# Fitting a helical minibinder to an RsbRD N-terminal domain

A protein surface that mixes hydrocarbon with charge poses a double problem: a binder has to cover the nonpolar patches without leaving neighbouring polar groups cut off from both water and a partner. The target here, a bacterial RsbT co-antagonist protein RsbRD N-terminal domain-containing protein, presented such a surface, mostly on helices.

Target sequence: MISQKFVELIEKNAEKLAKAWLQDVRKNVHTPTYHTFDEDLLYGRAFNMYKNLSQWLNVQTPKEQTTKYYLKYGKDRCLEGFPLPELIYSFILYRRHLWLFILHSGFLDTAYELLRGLELNNRVILFFDRALHSMALGYEQCPKKK

Starting minibinder, 93 residues: SRRRELLRELLEALRVNDDLGVYQVAKAFLMGIPEEEIERAVEKYGSEEAKKFFREIKGKSKEEAEKIIDRYEEKVEEAFRRIDRILEELKRL

Structure prediction before any mutation:
Amino acid sequence: MISQKFVELIEKNAEKLAKAWLQDVRKNVHTPTYHTFDEDLLYGRAFNMYKNLSQWLNVQTPKEQTTKYYLKYGKDRCLEGFPLPELIYSFILYRRHLWLFILHSGFLDTAYELLRGLELNNRVILFFDRALHSMALGYEQCPKKK
Amino acid sequence: SRRRELLRELLEALRVNDDLGVYQVAKAFLMGIPEEEIERAVEKYGSEEAKKFFREIKGKSKEEAEKIIDRYEEKVEEAFRRIDRILEELKRL
Repeated sequence: MISQKFVELIEKNAEKLAKAWLQDVRKNVHTPTYHTFDEDLLYGRAFNMYKNLSQWLNVQTPKEQTTKYYLKYGKDRCLEGFPLPELIYSFILYRRHLWLFILHSGFLDTAYELLRGLELNNRVILFFDRALHSMALGYEQCPKKK
Repeated sequence: SRRRELLRELLEALRVNDDLGVYQVAKAFLMGIPEEEIERAVEKYGSEEAKKFFREIKGKSKEEAEKIIDRYEEKVEEAFRRIDRILEELKRL
């Protein structure tokens, strides 16, 4: 069972997380296509990811819902011209900024919070594995090919 | 296919490179939280990497655990380099 306190912390700070991610992809050597892409669209995607993370981590959310959403996500990003490796790296950065935020929050400072946080970590890993896999499959369905 | 092989390898490397659970177990051990308490939490809530890491440090002295942690930090760095190589190969497909 995921601690509601962790989920609330993330959702309250979705703007901060999205801004940090945006600043990173706009300068990151591994995401050059993101340097010139529409900033408002990029921010909106990151905000949506962080703001809705609780939905994706909920055990009652059907796996098919995650798969369907990220299949479309991958296809759409391919049509927009994002190379698959950059798209993958942008997702790695989503998770990295989430972890940096949690580590700097002081939330893992007590024994109870530290051990209960193991469930959040496990659920996030499982979600990102499914999202990345589905996204790559959706990317293959892109009419552009390559 | 080669792309699907690379994606599978990428996901494996990502579990090693970016698994906060290993940090959490290491911190709990070094803080002196009883091993039985850490074990119960890891078995109930932990990722596969957190479970593997705990099994390695269980019963170790603080000094032995620190060496194991150092080896895991090297594993994380190697996983990062592996991710870079995979992403470069994907560019060529």

All structures and outcomes below were computed, with each design judged at its modelled interface, and none was measured. Each trial applied several swaps to the parent, the best design up to that point. Residues belong to the binder unless marked as the target's.

## Helix 1 and its surroundings

Trial 1 made the swaps L10Y/L11F/G21A/F80L. In the parent, L10 rested on target I88 and L11 on target D129 and L132. The G21 backbone hydrogen-bonded to target N121, and F80 had no regular partner. The set was predicted to be very harmful. The binder shifted, F11 moved to target I88, and R4 lost its salt bridge to target E140. Added bulk may have unseated helix 1, although no single swap could be blamed.

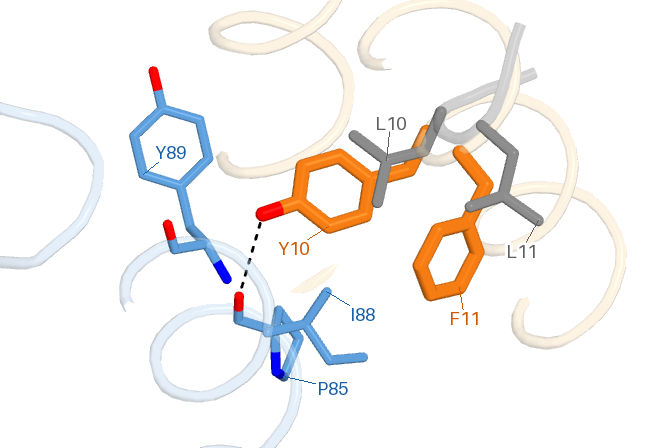
L10Y/L11F near target P85, I88 and Y89, with the parent laid onto the new pose; old side chains are gray, new ones orange and target residues blue. Throughout, dashed lines are the polar contacts of just the one model drawn; the text goes by what most predictions agree on, which may be fewer bonds.

Trial 2, L11V/E37G, changed the leucine lying against target D129 and L132 and a helix 3 glutamate touching target L115. The prediction was again one of considerable harm. V11 made no lasting contact, and G37 only grazed target A111. Both replacements were probably too short to reach the old partners.

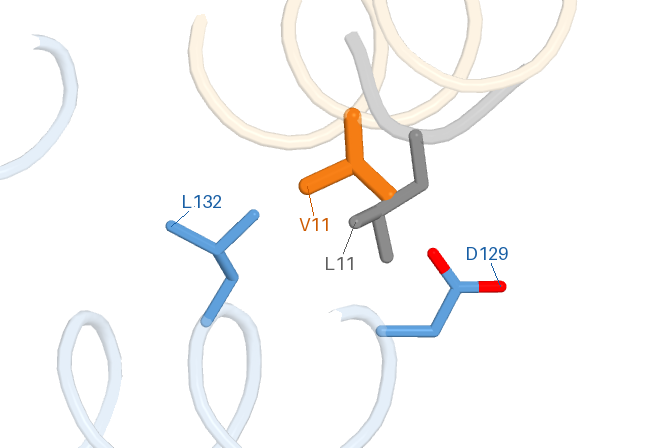
L11V beside target D129 and L132.

## Helices 2 and 3 against the leucine-rich stretch

Trial 3 introduced Q24M/K27R/Y45E. Q24 had hydrogen-bonded to the target backbone at L114 and G117, K27 had bonded to the backbone of target L108 and paired with target D109, and Y45 had covered target L118 and E119. The combination was predicted to be harmful. R27 kept the salt bridge, but the hydrogen bonds from both helix 2 positions disappeared, and E45 brought negative charge near target E119. New nonpolar contacts from M24 apparently did not compensate in this setting.

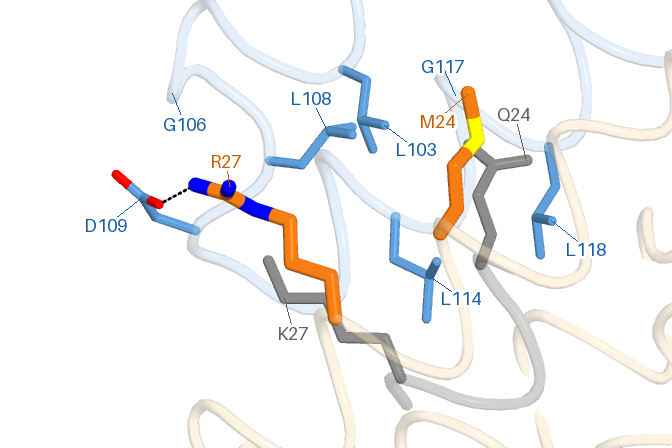
Q24M/K27R among target L108, D109, L114, G117 and L118.

Trial 4, Y45E/S47T, replaced the same tyrosine along with a loop serine resting on target N122. This pair also came out as harmful in the model. E45 lay along target L115, L118 and E119 and made a backbone hydrogen bond with target N122, which T47 scarcely reached. D18, D19 and L20 each lost a contact, suggesting a disturbance that spread to the junction of helices 1 and 2.

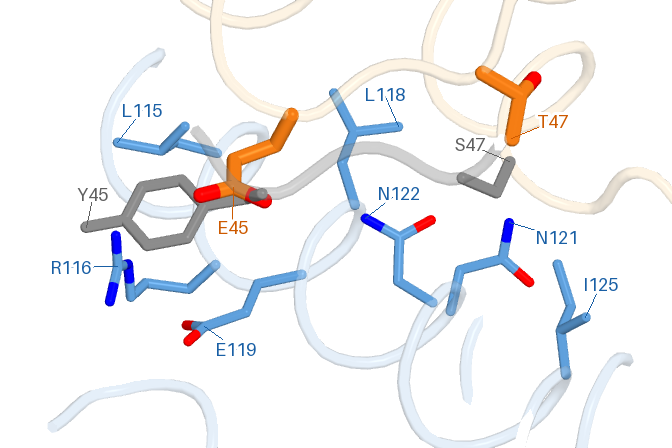
Y45E/S47T near target L115, L118, E119 and N122.

## Helix 5 and the interface edges

Trial 5 tested R4Q/L87F. R4 had formed a salt bridge with target E140, while L87 had nestled among target P85, I88 and Y89. A strongly harmful effect was predicted. Q4 found no partner, and F87 retained only target P85. Glutamine lacks the charge for an ion pair, and a rigid ring may have fitted the patch less well than leucine.

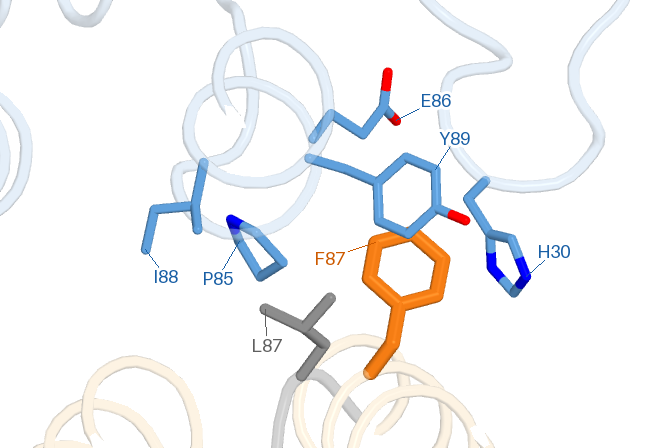
L87F beside target P85, I88 and Y89.

Trial 6 combined Y45E/D70E/K91Y. Y45 had lain on target L118 and E119, D70 had no consistent contact, and K91 had touched target P85. The swaps were predicted to be helpful, and this design became the parent. Y91 covered both target P83 and P85, E45 sat near the like charge of target E119, and E70 remained unengaged. Aromatic rings stack well on proline, making Y91 a plausible source of the gain, though it was not tested alone.

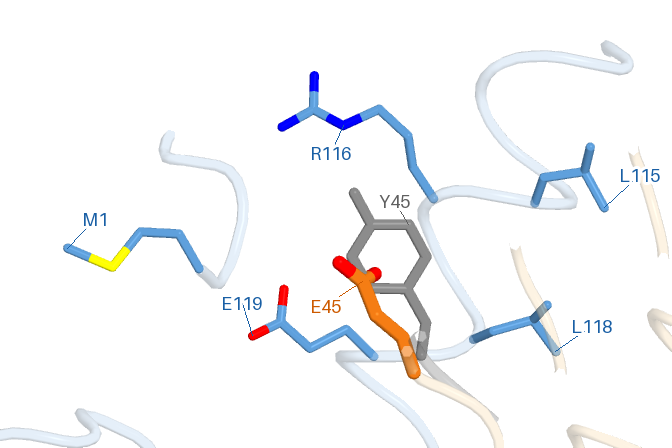
Y45E near target L115, L118 and E119.

## The polar face of helix 2 and its flanks

Trial 7 applied R15F/Q24M/L90I. R15 had paired with target D129, Q24 had bonded to the target backbone amid target L108, L114 and L118, and L90 had brushed target P85 and I88. The model rated the set very harmful. All three new residues touched the target, but the binder shifted and L11 left target L132. Removing a salt bridge and directional hydrogen bonds together may have let it slide.

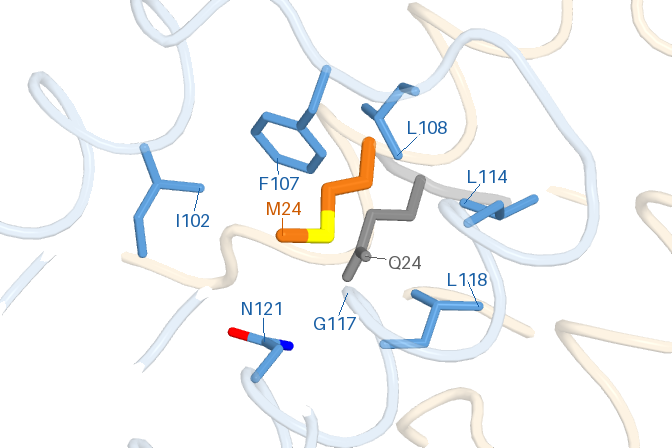
Q24M among target F107, L108, L114, G117 and L118.

In trial 8, Y23I/K27L replaced a tyrosine on target L103 and the lysine that engaged target L108, D109 and L114. The predicted effect was harmful. I23 still met target L103, and L27 leaned on target L108. Leucine could supply neither the hydrogen bond nor the salt bridge of lysine, a likely cost beside this acidic loop.

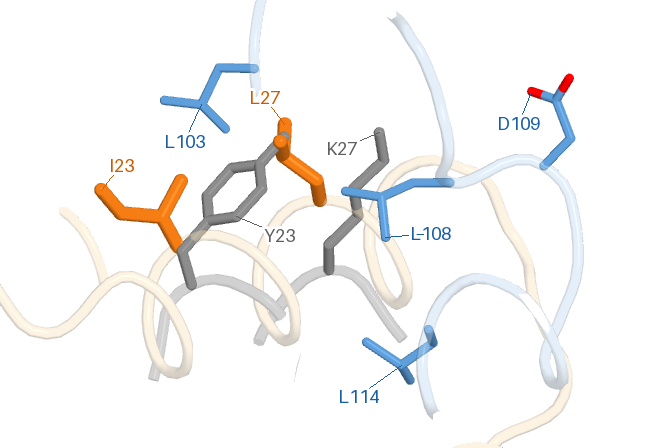
Y23I/K27L near target L103, L108, D109 and L114.

Trial 9 made Q24V/A28R/A41D/D84N. Q24 had its bonds to the target backbone, A28 lay just within reach of target L114 and L115, A41 touched target L115, and D84 skimmed target H30. Together the swaps were predicted to be very harmful. V24 kept only nonpolar contacts, R28 met target L114, and D41 met target L115, while I33 and E37 lost their contacts. Placing charges against leucines probably incurred a desolvation penalty.

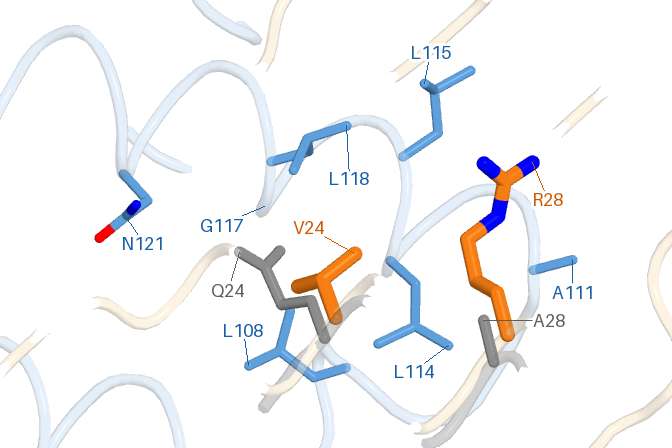
Q24V/A28R beside target L114, L115, G117 and L118.

Trial 10 introduced R15F/S47D/L87M/L90R. R15 had paired with target D129, and L87 had fitted against target P85, I88 and Y89. S47 made only glancing contacts around target N122, as did L90 around target P85. The outcome was predicted to be severely harmful. The binder could not be placed reliably, so there were no contacts to explain why.

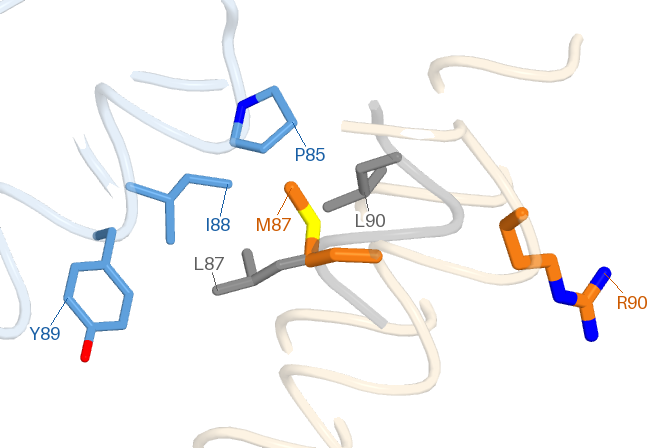
L87M/L90R laid onto the parent's pose, near target P85, I88 and Y89.

## Helix 2 and the target's aromatic residues

Trial 11 tested L11F/L20R/K27R/F80W. L11 had touched target D129 and L132, and L20 had lain among target W99, L103, L108 and N121. K27 had gripped the target loop at L108 and D109, whereas F80 had no steady partner. This set was predicted to be helpful and was carried forward. F11 settled on target L132 and H133, R20 lay against target W99, R27 preserved both polar links to the loop, and W80 reached target Y89 and I92. The larger rings may have covered more nonpolar surface, and arginine can interact favourably with tryptophan. L11F and K27R had each appeared in a harmful set, so the accompanying swaps evidently mattered.

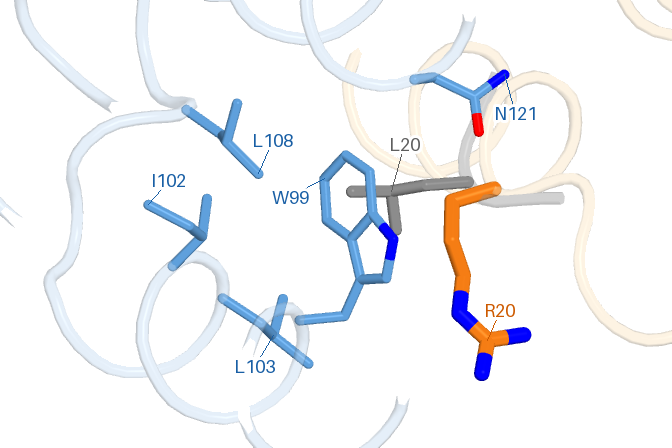
L20R among target W99, L103, L108 and N121.

Trial 12, Y23I/A28W/S47Y, altered residues that had touched target L103, touched target L114, and grazed target N121 and N122, respectively. It was computed to be very harmful. No dependable binding arrangement emerged. Crowding by large rings at two small positions was a possible cause, but no contacts were available to support it.

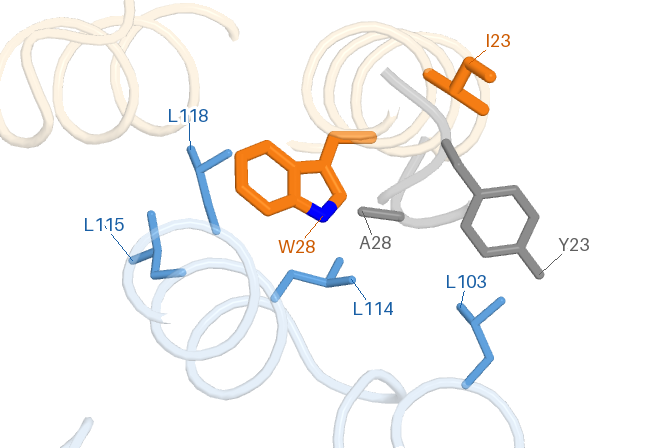
Y23I/A28W with target L103, L114, L115 and L118.

Trial 13 paired Q24M/V76R. In this parent, Q24 hydrogen-bonded to the target backbone at G117 and L118, and V76 had no regular contact. The pair was predicted to be helpful, giving a new parent. M24 spread across target W99, L108, G117, L118 and N121, while R76 stayed unengaged. Methionine had not made contact with target W99 in trials 3 or 7, so the intervening swaps, perhaps nearby L20R, may have opened room for its flexible chain.

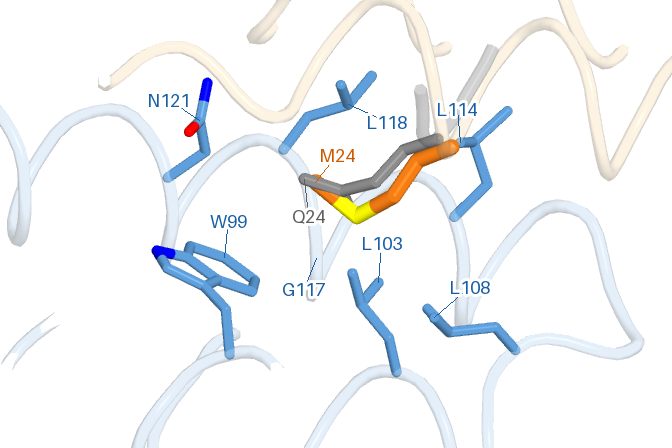
Q24M among target W99, L108, G117, L118 and N121.

## Helices 1, 2 and 5 around target R95

Trial 14 made F11Y/D18S/Y91M. F11 had rested on target L132 and H133, and D18 had formed a salt bridge with target R95. Y91 had covered target P83 and P85 and hydrogen-bonded to target E86. The prediction was strongly harmful. Y11 kept only target H133, S18 touched target R95 without an ion pair, and M91 held the prolines but lost target E86. The cost may have been shared among all three sites.

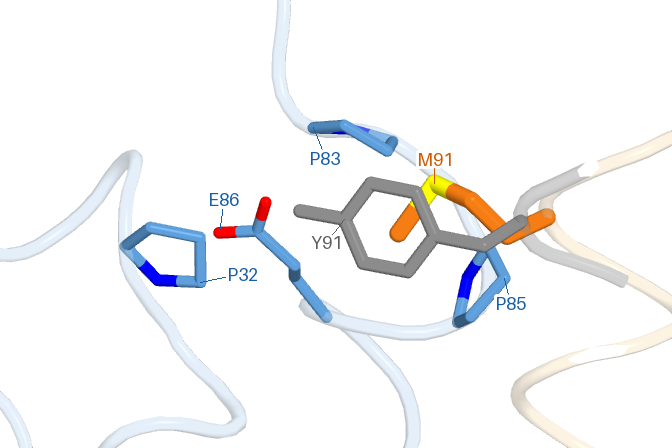
Y91M beside target P83, P85 and E86.

Trial 15 applied N17D/D19Q/A28Q/D84F. D19 had hydrogen-bonded to target N121 and touched target I125, while N17, A28 and D84 had only skimmed target R95, L114 and H30, respectively. The set was predicted to be harmful. Q28 gained bonds to the target backbone at L108 and T110, and F84 met target H30 and Y89. However, Q19 disengaged and D18 lost its salt bridge to target R95. These central losses seemingly outweighed the peripheral gains.

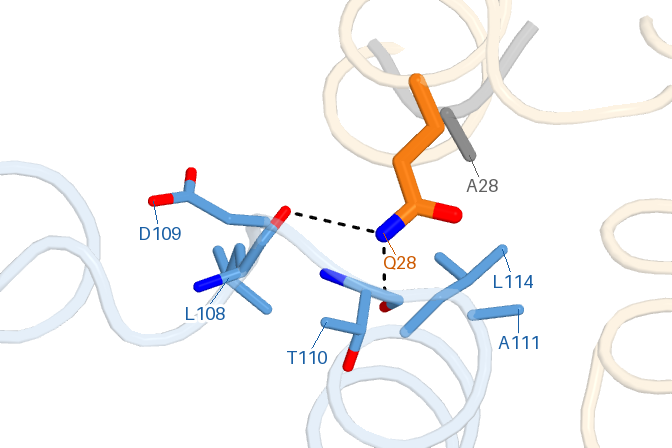
A28Q near target L108, T110 and L114.

In trial 16, L10W/R20I replaced the leucine on target I88 and the arginine that lay on target W99, near target R95, with a backbone bond to target N121. The model found this very harmful. W10 extended to target Y89 and I92, and I20 touched target W99 and L103 but lacked the backbone bond. M24 and L87 both lost contacts, suggesting that the new side chains displaced their neighbours.

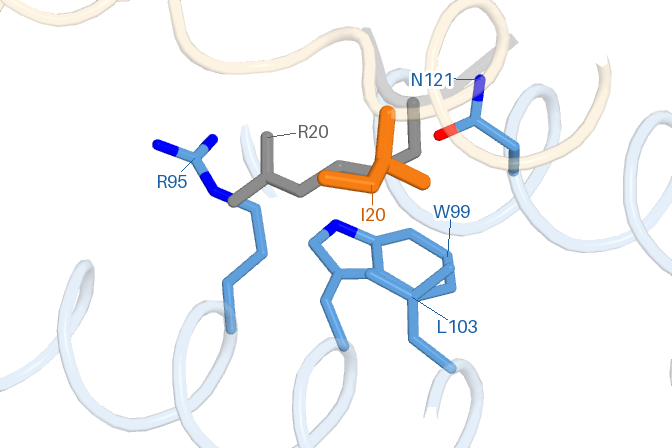
R20I among target R95, W99, L103 and N121.

Trial 17 combined R20V/M24Y/K44R. R20 and M24 had shared target W99 and N121, and K44 had touched target L115. A large harmful effect was predicted. V20 kept target W99 and the backbone bond, and R44 stayed on target L115. Y24 gained target L103 but lost target W99 and N121, perhaps because a flat ring could not follow the path taken by methionine.

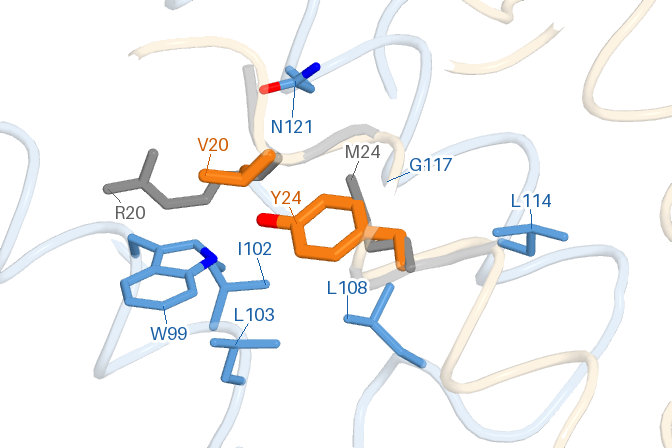
R20V/M24Y near target W99, L103, L108, G117 and N121.

## The whole interface

The best design came from trial 13 and was predicted to be far better than the start. It carried L11F/L20R/Q24M/K27R/Y45E/D70E/V76R/F80W/K91Y, accumulated in trials 6, 11 and 13.

Final sequence: SRRRELLRELFEALRVNDDRGVYMVARAFLMGIPEEEIERAVEKEGSEEAKKFFREIKGKSKEEAEKIIERYEEKREEAWRRIDRILEELYRL

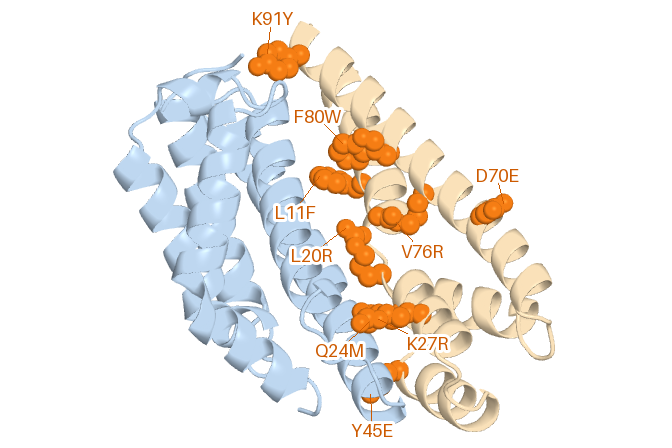
The final complex, with the target pale blue, the binder pale orange and side chains that differ from the start as orange spheres.

Because swaps always came in groups, preferences at single positions remained inferences. The predictions favoured broad, closely fitted nonpolar coverage. On helix 1, this meant leucines at 7, 10 and 14 against target L84, I88 and I92, and phenylalanine at 11 on target L132 and H133. Helix 5 contributed tryptophan at 80 on target Y89 and I92, leucine at 87, and tyrosine at 91 over the target prolines. At the centre, flexible methionine at 24 was favoured alongside arginine at 20, both reaching target W99, while small alanines at 28 and 41 suited the surface around target L114 and L115.

The favoured designs also kept polar anchors: R4 with target E140, D18 with target R95, and D19 with target N121. The predictions argued against combinations that removed those anchors, pulled position 11 off target L132, replaced L87, or put bulk or charge at 28, 41 and 47. Nearby like charges were tolerated at 20 and 45, whereas added contacts generally did not pay when established ones were lost.